The target is the toxin HicA from the Microgenomates group, possibly just one domain of it: MSKLPFLKSREVLSLLFACGFEKVCTTGSHIRLRKGKHLVTVAFHSKGSIPVGTLKSIIRQSGLTQEEFFKRKP

The starting binder is an antibody Fv: VH: QVQLQESGPGLVKPSQTLSLTCSFSGFSIDDLEDYWGWIRQPSGKGLEWLAYITVVDIPFYNPSLKSRLTISKDTSKNQVSLKITSVTAADTAVYFCARWKNGYAKYWGQGTLVTVSS VL: DIQMTQSTSSLSASVGDRVTITCRASQRISKYLAWYQQKPGKAVKLLIYYANKLQSGVPSRFSGSGSGTDYTLTISSLQQEDFATYFCQQYYTRSYTFGQGTKLEIK

The site centres on the HicA helix running from R10 to C19. Beyond it, G20 and F21 lead into a strand carrying E22 and K23, and the surface also takes in K35, G36 and the stretch from E67 to K73. Antibody residues are marked heavy or light and numbered sequentially along each chain, while unmarked residues belong to HicA. All structures and binding effects here are computed rather than measured, so they may be mistaken. Each design is compared with the parent sequence, meaning the best one so far.

Design 1, with heavy E to D at position 33 and N to G at position 102, is predicted to be a poorer binder than the start. The edits shorten an acid in CDR-H1 and remove an amide from CDR-H3. Neither this variant nor the starting antibody can be placed reliably on HicA, so contacts cannot explain the loss.

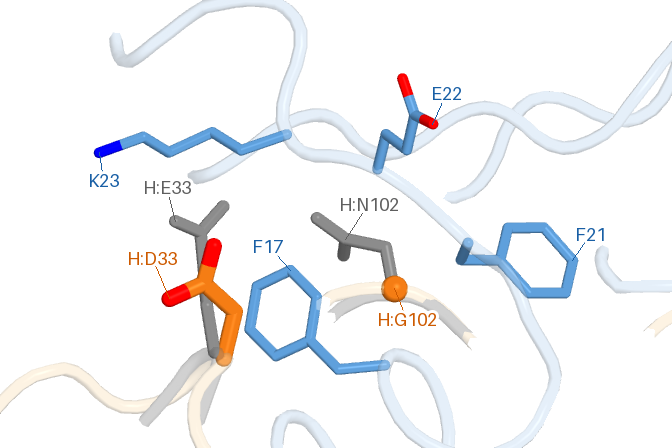
Heavy E to D at position 33 and N to G at position 102 are shown near target F17, F21 and K23, with old side chains gray, new ones orange and target residues blue. Each close-up shows one of several predicted models, with close polar atoms joined by dashes; some don't hold up in repeat predictions, and the text doesn't count them.

Design 2 sets heavy P to W at position 59, light R to F at position 94 and light Y to L at position 96 against the parent sequence, and predicted binding is a tie. CDR-H2 and CDR-L3 become more hydrophobic, but no definite binding mode emerges and the edits are left behind.

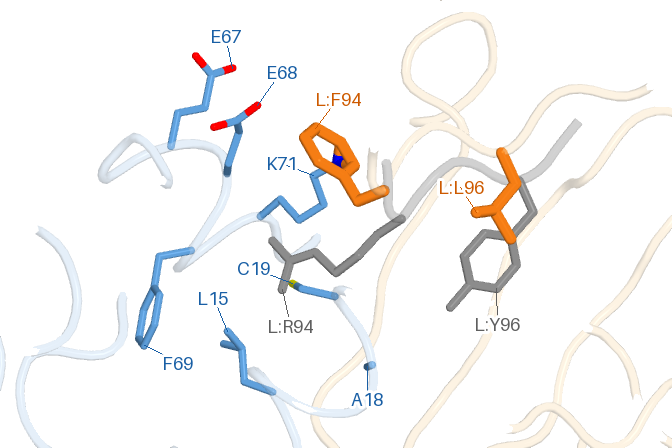
Light R to F at position 94 and Y to L at position 96 are shown with target A18, C19, E68 and F69.

With heavy Y to N at position 35, design 3 leaves the modelled interaction essentially undisturbed. A small amide replaces an aromatic ring in CDR-H1, and the docking is uncertain with either. The parent sequence stays.

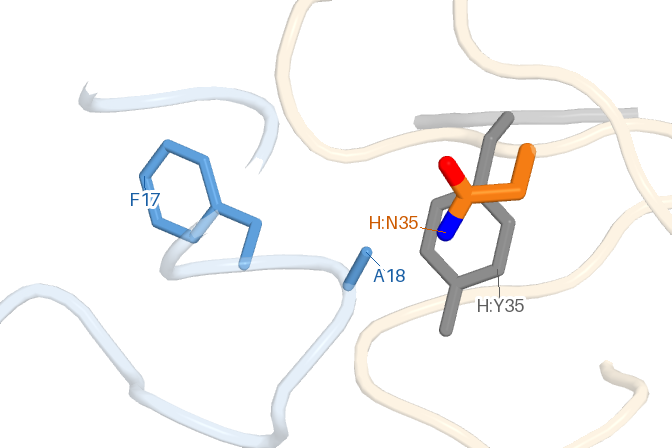
Heavy Y to N at position 35 appears beside target F17 and A18.

For design 4, heavy D to N at position 30 and F to H at position 60, the computed binding outlook is negative. CDR-H1 loses a charge and CDR-H2 takes a more polar ring. Without a dependable structure, the cause remains open.

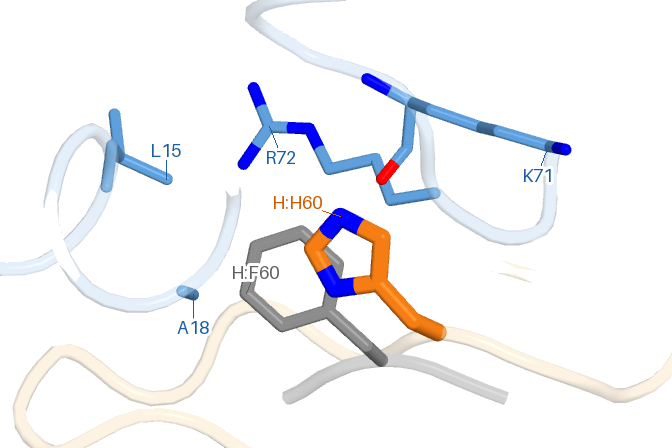
Heavy F to H at position 60 is drawn with target L15, A18, K71 and R72.

Design 5, carrying heavy D to Y at position 34 and N to P at position 102, is modelled as a compromised binder. Tyrosine adds bulk to CDR-H1 and proline restricts the CDR-H3 backbone, but the complex is too poorly defined to implicate either.

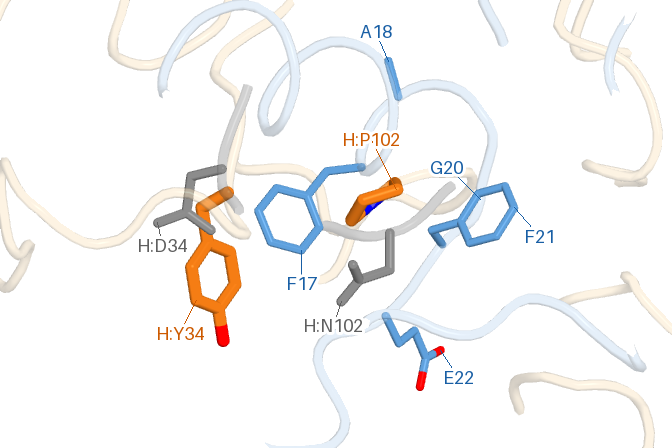
Heavy D to Y at position 34 and N to P at position 102 are shown with target F17, A18, F21 and E22.

Design 6 combines heavy D to W at position 30, L to S at position 32 and N to K at position 102, and the predicted advantage goes to the parent sequence. Bulk shifts along CDR-H1 and the net charge becomes more positive. The antibody still has no clear orientation on the target from which to read a reason.

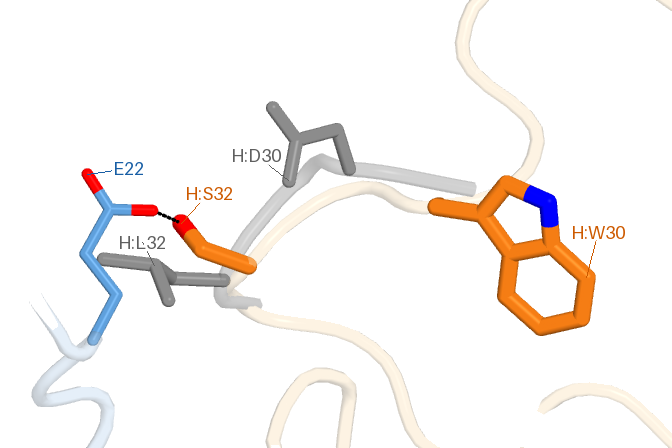
Heavy D to W at position 30 and L to S at position 32 are shown with target E22, the old binder overlaid on the new pose.

Through heavy Y to F at position 35, P to T at position 59 and N to S at position 102, design 7 reinforces the predicted interaction and becomes the parent sequence. There is now a complex we can interpret. Heavy F35, which lacks the old hydroxyl, rests against the methyl group of A18, a natural nonpolar pairing. Heavy S102 hydrogen bonds to the backbone of F21, a job suited to a short polar side chain. Heavy T59 only grazes K73, though replacing proline may let CDR-H2 settle differently. The edits arrive together, so none can take the credit alone.

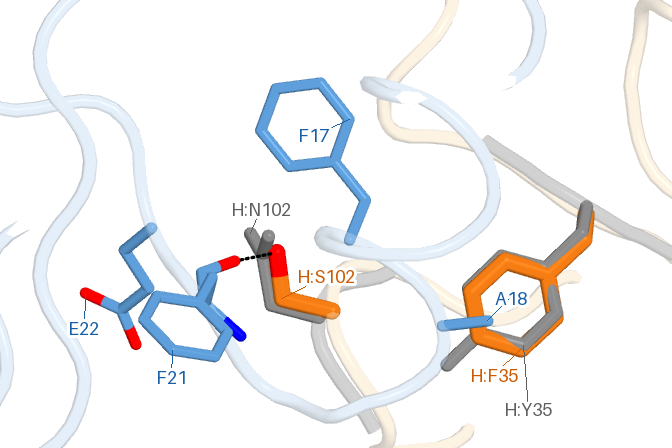
Heavy Y to F at position 35 and N to S at position 102 appear with target F17, A18, F21 and E22.

For design 8, heavy E to Y at position 33, F to L at position 60 and Y to F at position 61, the predicted effect on binding is unfavorable. In the parent sequence, heavy E33 lies against F17, heavy F60 against L15, A18 and K71, and heavy Y61 against K73. After the edits the antibody no longer docks convincingly, so we cannot tell which of these contacts matters.

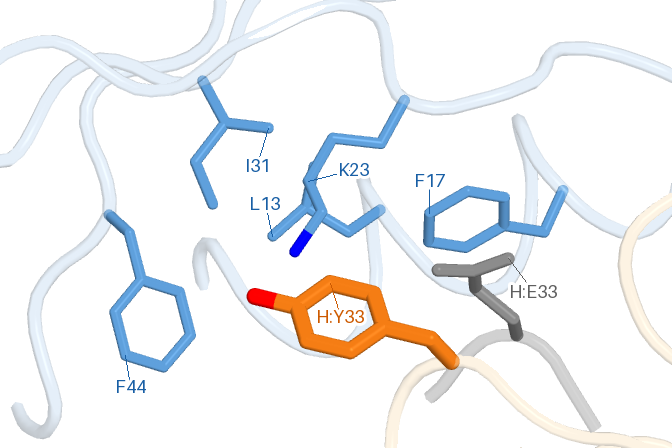
Heavy E to Y at position 33 is drawn among target L13, F17, K23 and F44.

Design 9, with heavy F to A at position 60, is predicted to bind about as well as the parent sequence. Removing the ring gives up the packing against L15 and A18 and leaves only a glancing contact with K71. That suggests the ring contributes less than its contacts imply. The edit is not kept.

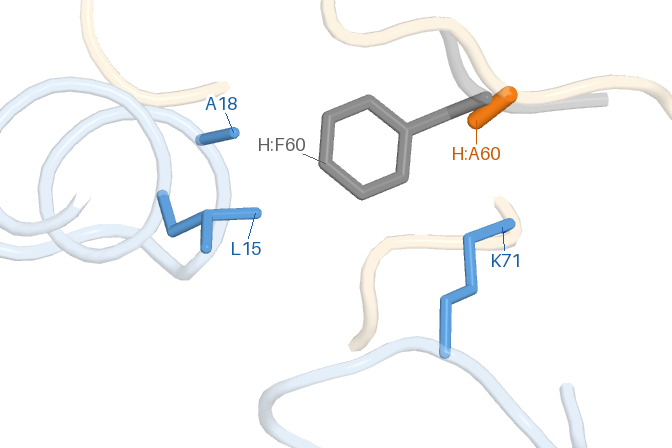
Heavy F to A at position 60 is shown with target L15, A18 and K71.

When design 10, heavy L to F at position 32 and F to P at position 60, is set against the parent sequence, computed binding favors the parent. Heavy L32 starts out nestled among R10, L13 and F17, and heavy F60 against L15, A18 and K71, but the variant has no trustworthy placement. Since alanine is tolerated at heavy position 60, loss of that ring alone is an unlikely cause. Proline may distort the backbone, or phenylalanine may crowd the helix.

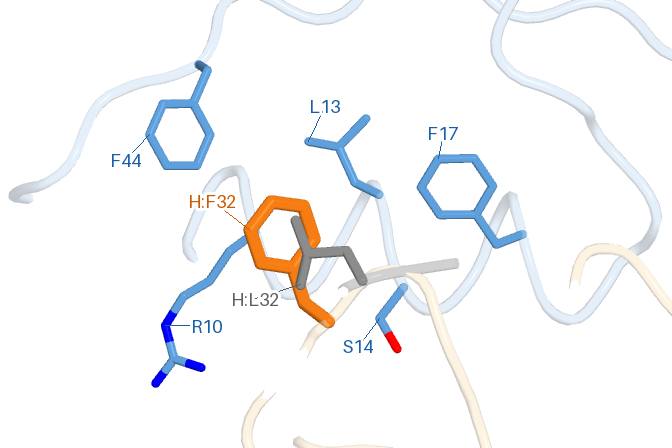
Heavy L to F at position 32 appears with target R10, L13, S14 and F17.

With heavy L to E at position 32, design 11 leaves the predicted interaction about where it was. Glutamate gives up leucine's contacts with L13 and F17, but stays against R10 and forms a salt bridge with it, while heavy F35 picks up F17. This looks like an even trade of nonpolar contact for charge pairing, and the parent sequence keeps its leucine.

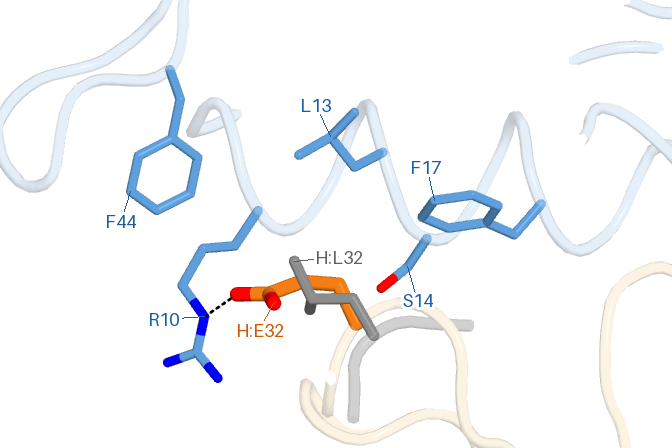
Heavy L to E at position 32 is drawn with target R10, L13, S14 and F17.

For design 12, heavy Y to Q at position 61 and light Y to D at position 32, the modelled binding outlook is neutral. Heavy Q61 loses the tyrosine's contact with K73. In CDR-L1, light Y32 lies along K35 and hydrogen bonds to the backbone of G36, whereas light D32 makes a salt bridge with K35. The new ion pair may offset the losses. Neither edit is carried forward.

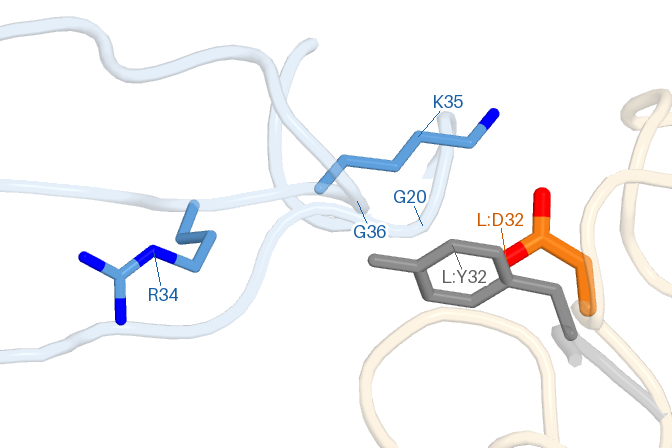
Light Y to D at position 32 is shown with target G20, R34, K35 and G36.

Design 13, with heavy D to Y at position 34 and light K to R at position 53, is predicted to be an improved binder and becomes the parent sequence. Light K53 has no lasting contact with HicA, but light R53 forms a salt bridge from CDR-L2 to E22. Arginine reaches farther than lysine, and its flat guanidinium pairs well with a carboxylate. Heavy position 34 makes no stable contact before or after, while heavy F60 gains one with R72. The salt bridge is the most visible explanation, though an indirect contribution from heavy Y34 cannot be excluded.

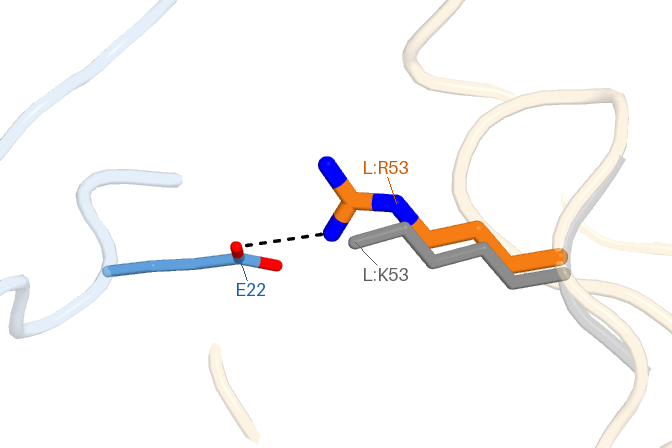
Light K to R at position 53 appears beside target E22.

Design 14 makes heavy I to V at position 58, light Y to F at position 32 and light Y to F at position 96, and the parent sequence has the advantage in predicted binding. The shorter heavy V58 keeps L15 but loses E11. Light F32 lies against K35 and G36 without the hydrogen bond to the G36 backbone. Light F96 loses the bond to the A18 backbone and no longer holds the target. Elsewhere, heavy V56 leaves R10 and heavy F60 leaves L15 and R72. New contacts, including a hydrogen bond from heavy Y52 to the A18 backbone, apparently do not compensate, although the cost cannot be assigned to any single edit.

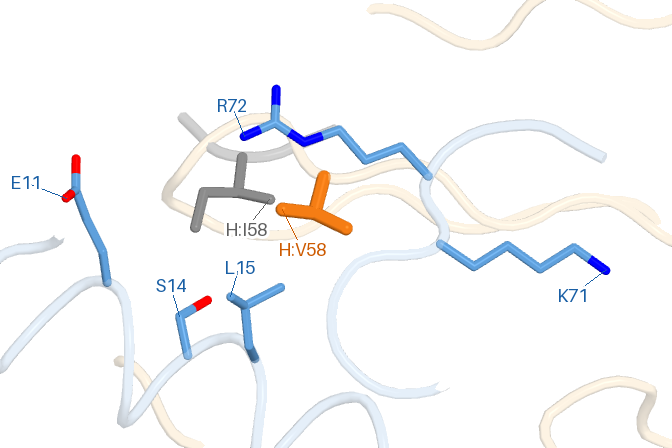
Heavy I to V at position 58 is drawn with target E11, S14 and L15.

Owing to light Y to V at position 32, the modelled interaction in design 15 is strengthened, and this becomes the parent sequence. Valine stays against K35 and gives up the hydrogen bond to G36. The gains appear at its neighbours: light Y50 now hydrogen bonds to the G20 backbone and leans on E22, and light Y91 closes onto G20. The smaller side chain probably lets these rings approach the target. That would fit the lack of improvement with bulky phenylalanine, while the tie with aspartate hints that size may not be everything, though both came with other edits.

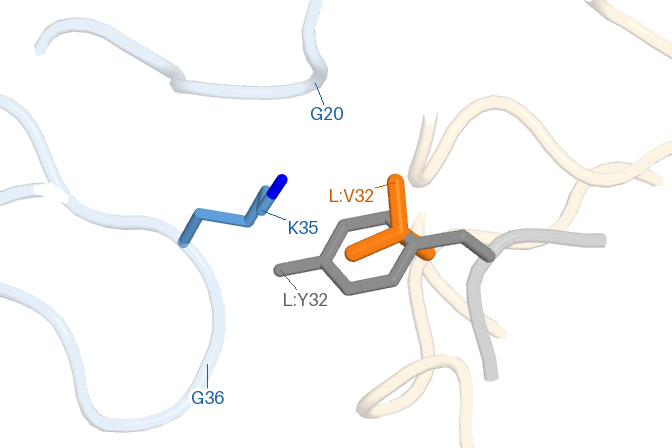
Light Y to V at position 32 is shown with target G20, K35 and G36.

For design 16, light Y to I at position 91 and R to L at position 94, the expected effect on binding is negative. Light I91 only brushes C19 and G20, where the ring sat against G20. Light R94 lies along A18 and C19 and hydrogen bonds to the backbone of E68 and F69; leucine touches C19 and E68, but its side chain cannot donate those bonds. Light Y50 also trades its G20 bond and E22 packing for a bond to the G36 backbone, and heavy T54 switches from packing to hydrogen bonding with S14. The lost backbone bonds and looser fit around G20 are both plausible causes.

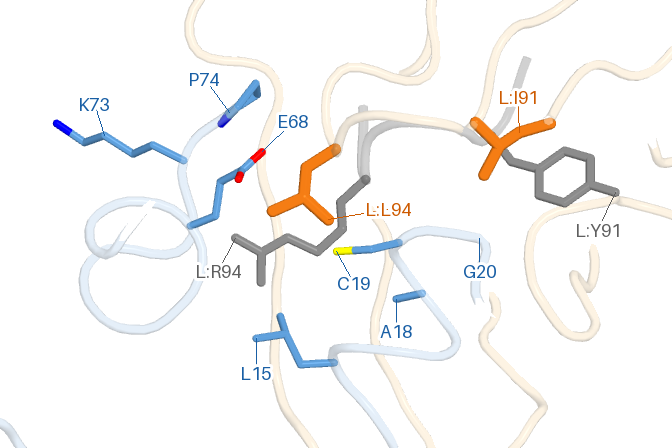
Light Y to I at position 91 and R to L at position 94 appear with target A18, C19, G20 and E68.

Design 17, with light R to Y at position 53, Y to N at position 92 and Y to H at position 96, is computed to be a weaker binder. Light Y53 cannot make the salt bridge to E22, and light H96 merely skims A18 instead of bonding to its backbone. Light N92 keeps its main-chain hydrogen bond to K35 and replaces ring packing with a side-chain bond. Light Y50 again loses its G20 bond and E22 packing. The heavy chain gains contacts around F17 and A18, but these seem not to make up for the light chain's losses.

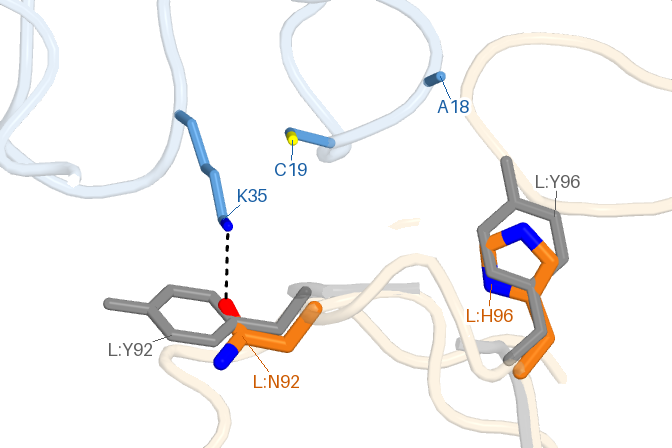
Light Y to N at position 92 and Y to H at position 96 are drawn with target A18, C19 and K35.

The best sequence overall is design 15: VH: QVQLQESGPGLVKPSQTLSLTCSFSGFSIDDLEYFWGWIRQPSGKGLEWLAYITVVDITFYNPSLKSRLTISKDTSKNQVSLKITSVTAADTAVYFCARWKSGYAKYWGQGTLVTVSS VL: DIQMTQSTSSLSASVGDRVTITCRASQRISKVLAWYQQKPGKAVKLLIYYANRLQSGVPSRFSGSGSGTDYTLTISSLQQEDFATYFCQQYYTRSYTFGQGTKLEIK

It carries heavy Y34, F35, T59 and S102 with light V32 and R53. Its predicted binding is far better than that of the start, although the modelled interface is only moderately certain.

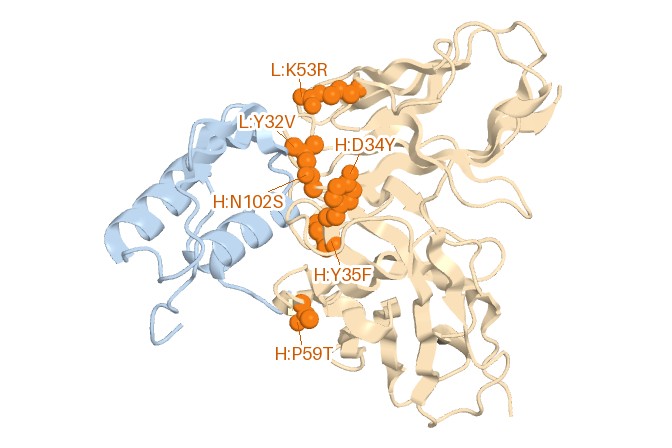
The whole final complex is shown with HicA pale blue, the antibody pale orange and the side chains that differ from the start as orange spheres.

Against HicA, the predictions favor a mostly nonpolar heavy-chain surface along the helix, with heavy L32 on L13 and F17, heavy F35 and Y52 on A18, and heavy I58 across E11 and L15. There is some latitude here, since heavy position 32 accepts an acid facing R10 and heavy position 60 accepts alanine.

Around the end of the helix, they favor side chains that hydrogen bond to the target's backbone: a small hydroxyl at heavy position 102 for F21, tyrosines at light positions 50 and 96 for G20 and A18, and arginine at light position 94 for E68 and F69. Arginine at light position 53 complements E22, and a ring at light position 91 covers G20. The most cleanly supported preference is for compact valine over tyrosine at light position 32, beside K35. The predictions disfavor combinations that strip the light chain of its hydrogen bond donors and salt bridge, or that pair a bulky ring at heavy position 32 with proline at heavy position 60.